Designing a minibinder against a bacterial RimJ/RimL family N-acetyltransferase

The target is a bacterial RimJ/RimL family protein N-acetyltransferase: MQTERLIMRSWRDGDREPFARMNADPEVMRYFPALLTRAESDAAVDRIQASIDENGFGMWAIERIDTGAFIGFVGLAIPRFEAPFTPCVEVGWRLTPEAWGQGYATEAARRSLEAGFEEFGLEEIISMAVVSNLASRAVMERIGMTLDPDGDFDHPLVPDGHPLRRHVLYRISRPDPAGG

The starting binder is: SDEEREEIKEEMRREFWELFEENGEMSEDVRRELYRLVRRLIRERGADDDQREFMFEFLEQFFDYLLGGHF

All structures and outcomes here come from computation, and none has been measured in the laboratory.

1. What does R13P do in the binder's first helix? It is predicted to impair binding, so the starting design remains the template. Arginine hydrogen-bonds to the backbone of target P156 and lies along L157, V158 and P159, whereas proline keeps only the P159 contact. Losing that grip, perhaps with helix strain, probably outweighs removing a like charge near target R165.

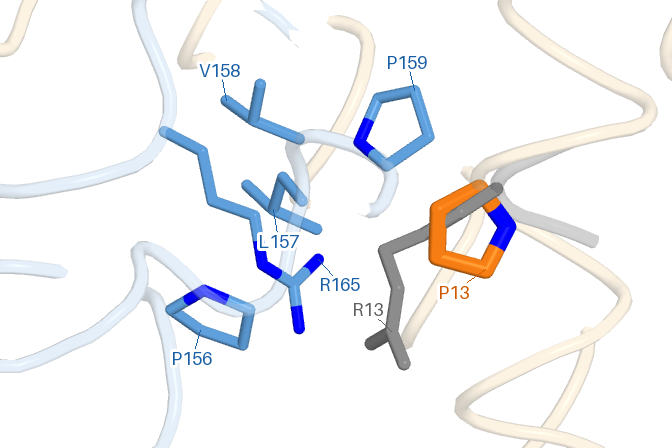
R13P, with the old side chain in gray, the new one in orange, and target P156, L157, V158, P159 and R165 in blue. Dashes in these pictures mark polar contacts in a single prediction; a bond that most other predictions lack is treated as absent in the text.

2. How does W17F fare, a turn further along? This swap brings a predicted gain and enters the template. Phenylalanine keeps tryptophan's contacts with target P33, V158, P159 and H162 but gives up a hydrogen bond to the L157 backbone. The binder shifts, its E10 and M26 forming hydrogen bonds to the target backbone at D160 and L35, respectively. The smaller ring may let it settle better.

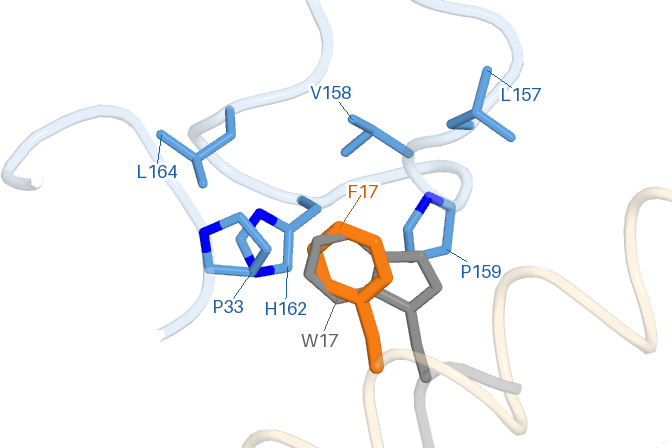
W17F among target P33, L157, V158, P159, H162 and L164.

3. What happens with S27G, in the loop after the first helix? The mutant ranks lower and is set aside. Serine only grazes target T37 and E40. Glycine adds a backbone hydrogen bond to E40, but binder M26 loses its backbone pairing with target L35 and its contact with L36, possibly because the loop loosens.

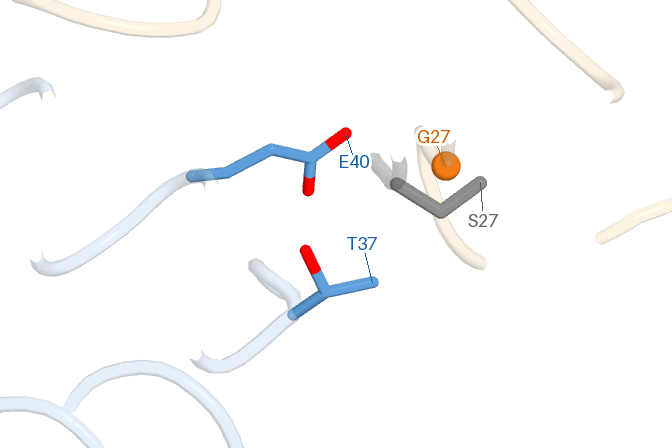
S27G beside target T37 and E40.

4. What about F71S, at the binder's C-terminus? Predicted binding is stronger, and the template becomes W17F/F71S. Serine sheds the ring's contacts with target V28 and F32 while keeping backbone hydrogen bonds to W93 and S136, and binder G69 gains one to target R94. A small residue may help the tail position its backbone.

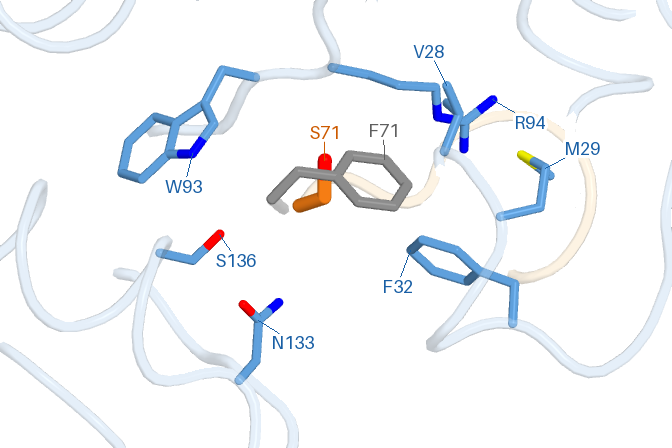
F71S with target V28, F32, W93, R94, N133 and S136.

5. What follows from E60P, in the third helix? A large predicted loss follows. Glutamate forms a salt bridge with target R47 and rests against R80, whereas the mutant cannot be placed reliably on the target. Proline removes the charge and probably disrupts the helix too, since it cannot donate a backbone hydrogen bond.

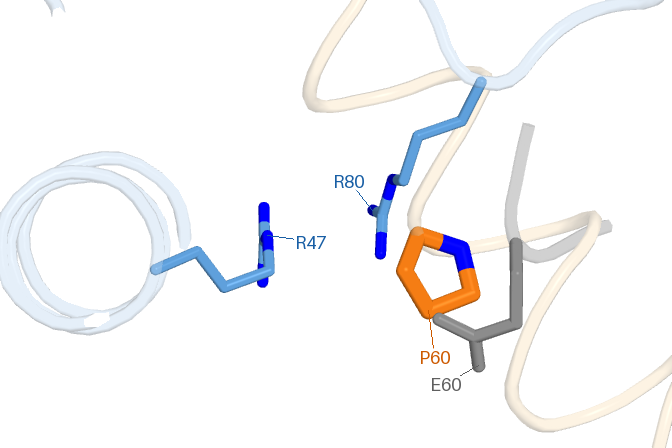
E60P with target R47 and R80.

6. Does R14K, in the first helix, make a difference? Predicted binding is essentially unchanged, and the template keeps arginine. Both side chains are long and positive, and both merely brush target P159, which may explain their equivalence.

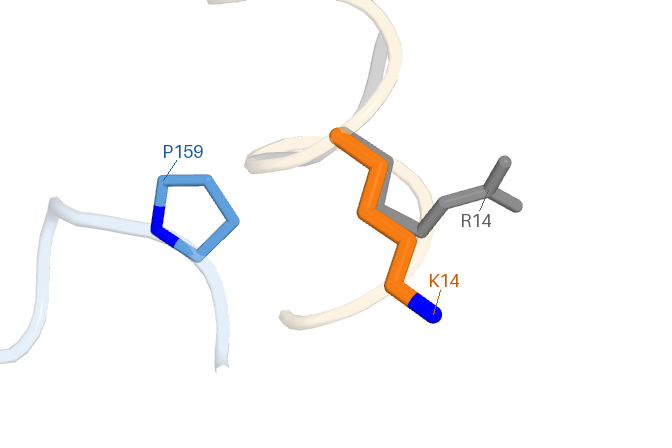
R14K near target P159.

7. How does the binder's loop take S27T? The mutant ranks far lower. Threonine makes fuller contact with target T37, but binder M26 loses its backbone pairing with that residue and its contact with target L36. Binder E25 also leaves target T37, and binder E28 approaches the like-charged target E40. The branched side chain seems to displace the loop, at a cost that a new hydrogen bond from binder E21 to target H162 does not offset.

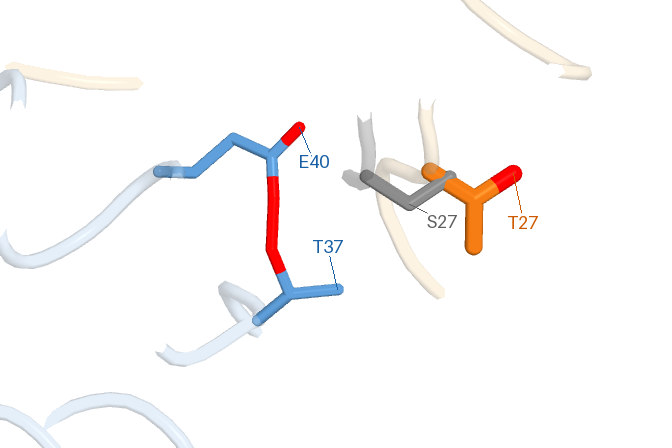
S27T beside target T37 and E40.

8. What is the effect of D64G, in the third helix? Predicted binding is weaker. Aspartate forms salt bridges with target R47 and R80, while glycine hardly reaches R47, and the bridge from binder E57 to target R80 also disappears. These arginines appear to favor an acidic partner.

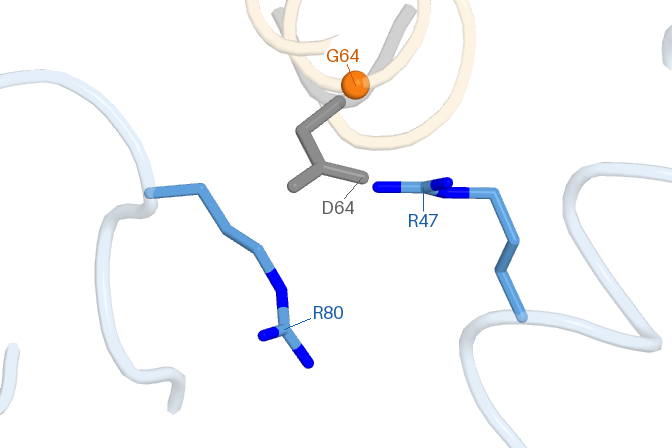
D64G with target R47 and R80.

9. And D64Y, at the same position? This swap is predicted to impair binding severely. Tyrosine lies against both target arginines but cannot balance their charge. Binder E57, L67 and G69 also lose their respective contacts with target R80, L36 and R94, suggesting that bulk adds to the cost of losing the acid.

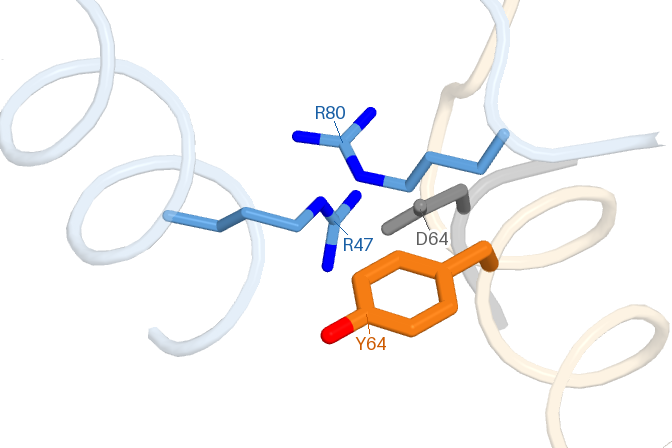
D64Y with target R47 and R80.

10. Where does R14D rank? It ranks lower than the template. Contact with target P159 stays marginal, but binder E10 loses its salt bridge to target R165 and its hydrogen bond to the D160 backbone, and now sits near D160's negative charge. An extra acid may unsettle this charged network.

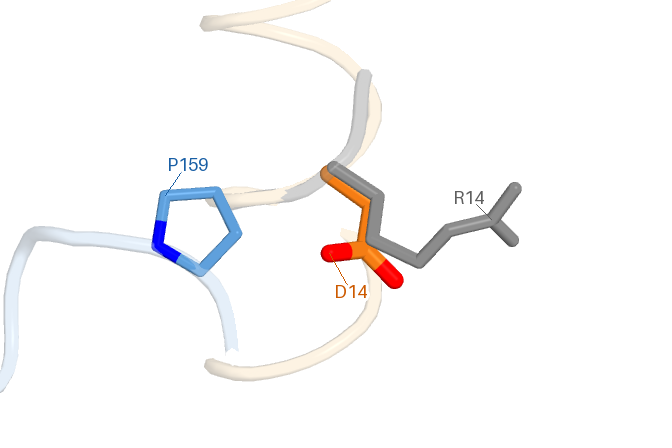
R14D near target P159.

11. What comes of F58Y, in the third helix? The mutant ranks about level with the template and is not carried forward. The ring still meets target L157, and its new hydroxyl bonds to the P156 backbone. Binder E10, however, loses its links to target D160 and R165, so the changes may cancel.

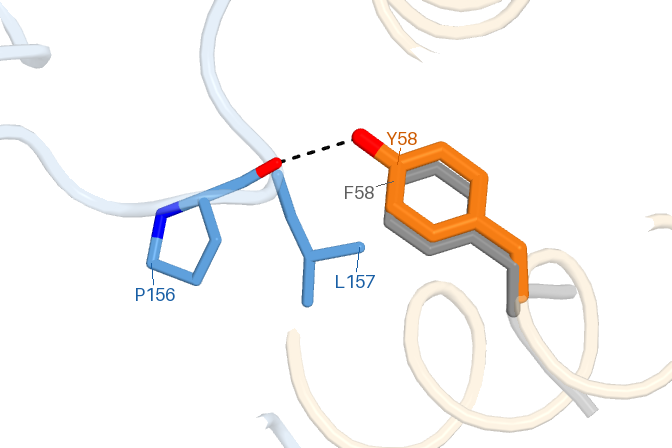
F58Y beside target P156 and L157.

12. How does F58R compare? Predicted binding is much weaker than the template's. Arginine only skims target P156 and L157, and binder E10 again loses its links, although binder F20, V30 and R31 gain contacts. Because tyrosine is tolerated despite the same E10 losses, replacing the ring on target L157 with a charge is the likelier cause.

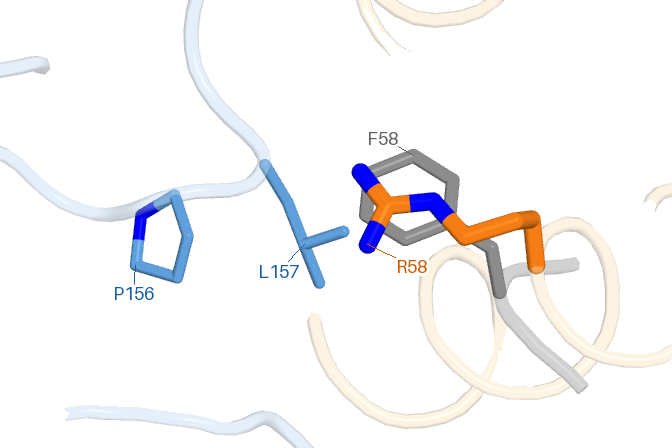
F58R beside target P156 and L157.

13. What does S27A do to the design? It gives a predicted loss. Alanine touches target T37 and E40 as lightly as serine does, yet binder M26 loses its backbone hydrogen bonds with target L35 and T37. Glycine, threonine and alanine all disturb this backbone pairing, so serine probably serves to shape the loop.

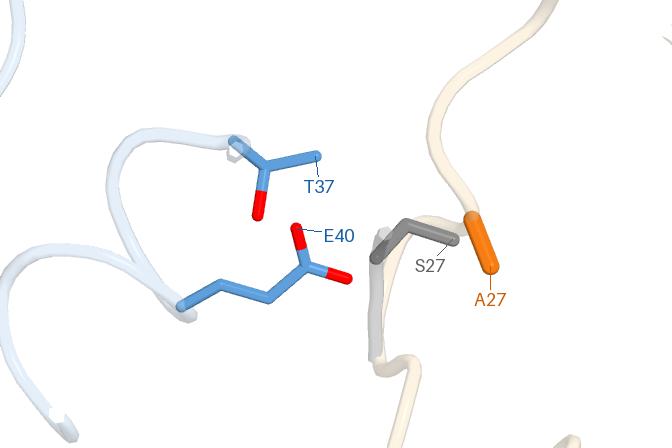
S27A beside target T37 and E40.

14. How does F62V, in the third helix, turn out? The mutant ranks lower. Phenylalanine sits against target L157, which the shorter valine scarcely reaches. New contacts from binder F20, G24 and E25 around target P33 and L35 apparently do not make up for that lost hydrophobic cover.

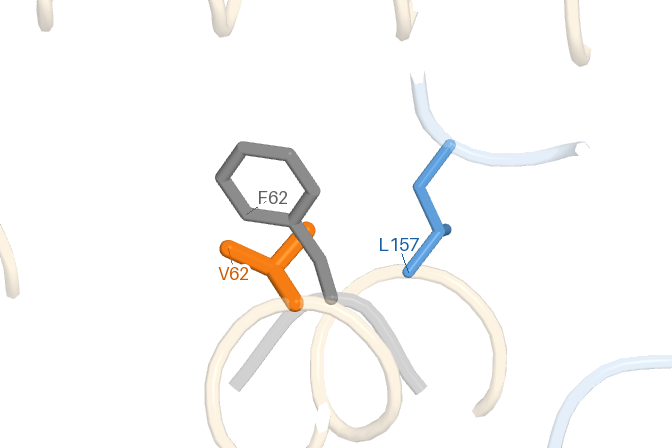
F62V beside target L157.

15. What results from R14E? It is predicted to impair binding. Glutamate, like arginine, makes only glancing contact with target P159, so the contacts offer no explanation. With lysine tolerated and both acids disfavored, charge may be what matters here.

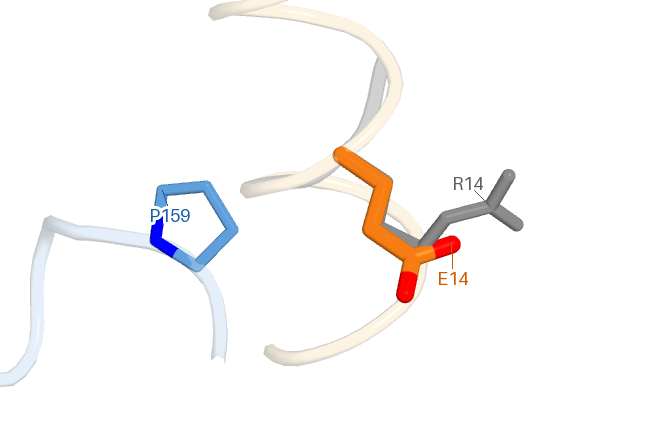
R14E near target P159.

16. How does L66V, in the third helix, affect the design? It is predicted to improve binding and joins the template. Leucine presses against target P33, whereas valine only brushes P33 and L36, and binder F20 now rests on target P33. The shorter side chain may make room for that ring.

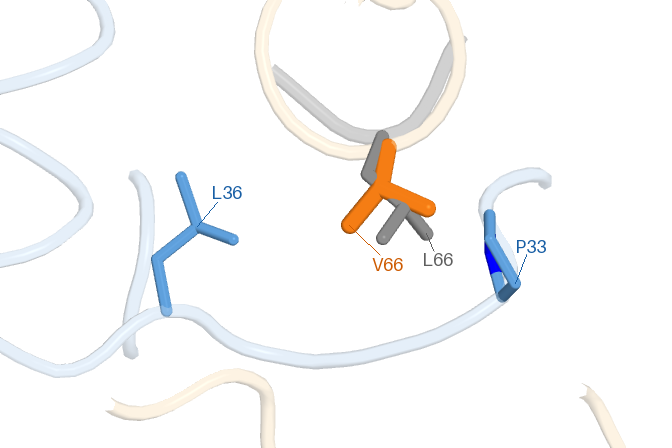
L66V beside target P33 and L36.

The best design overall is W17F/L66V/F71S, which ranks far higher than the start and has a confidently modelled interface: SDEEREEIKEEMRREFFELFEENGEMSEDVRRELYRLVRRLIRERGADDDQREFMFEFLEQFFDYVLGGHS

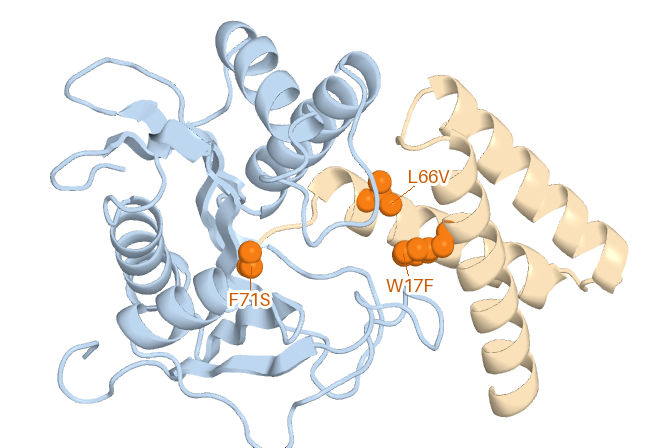
The final complex, with the target in pale blue, the binder in pale orange and the side chains that differ from the start as orange spheres.

The predictions favor a binder that covers target P33 and the L157 to P159 stretch with aromatic rings, supplied by binder F17, F20, F58, F62 and Y65, alongside the long side chain of R13. Tyrosine also serves at binder position 58. Acids are favored opposite the target's arginines: binder E60 and D64 face target R47 and R80, and binder E10 faces target R165.

They also favor backbone hydrogen bonds from the binder's loops. Binder M26 pairs with target L35 and T37, apparently helped by serine at binder position 27. In the tail, binder G69 and S71 bond to target R94 and W93, while the side chain of binder H70 bonds to target E90. Trimming is favored at binder positions 17 (phenylalanine), 66 (valine) and 71 (serine), where each swap accompanies new contacts elsewhere.

The predictions argue against proline at binder positions 13 and 60, acids at 14, glycine, alanine or threonine at 27, and giving up the rings at 58 and 62 or the acid at 64.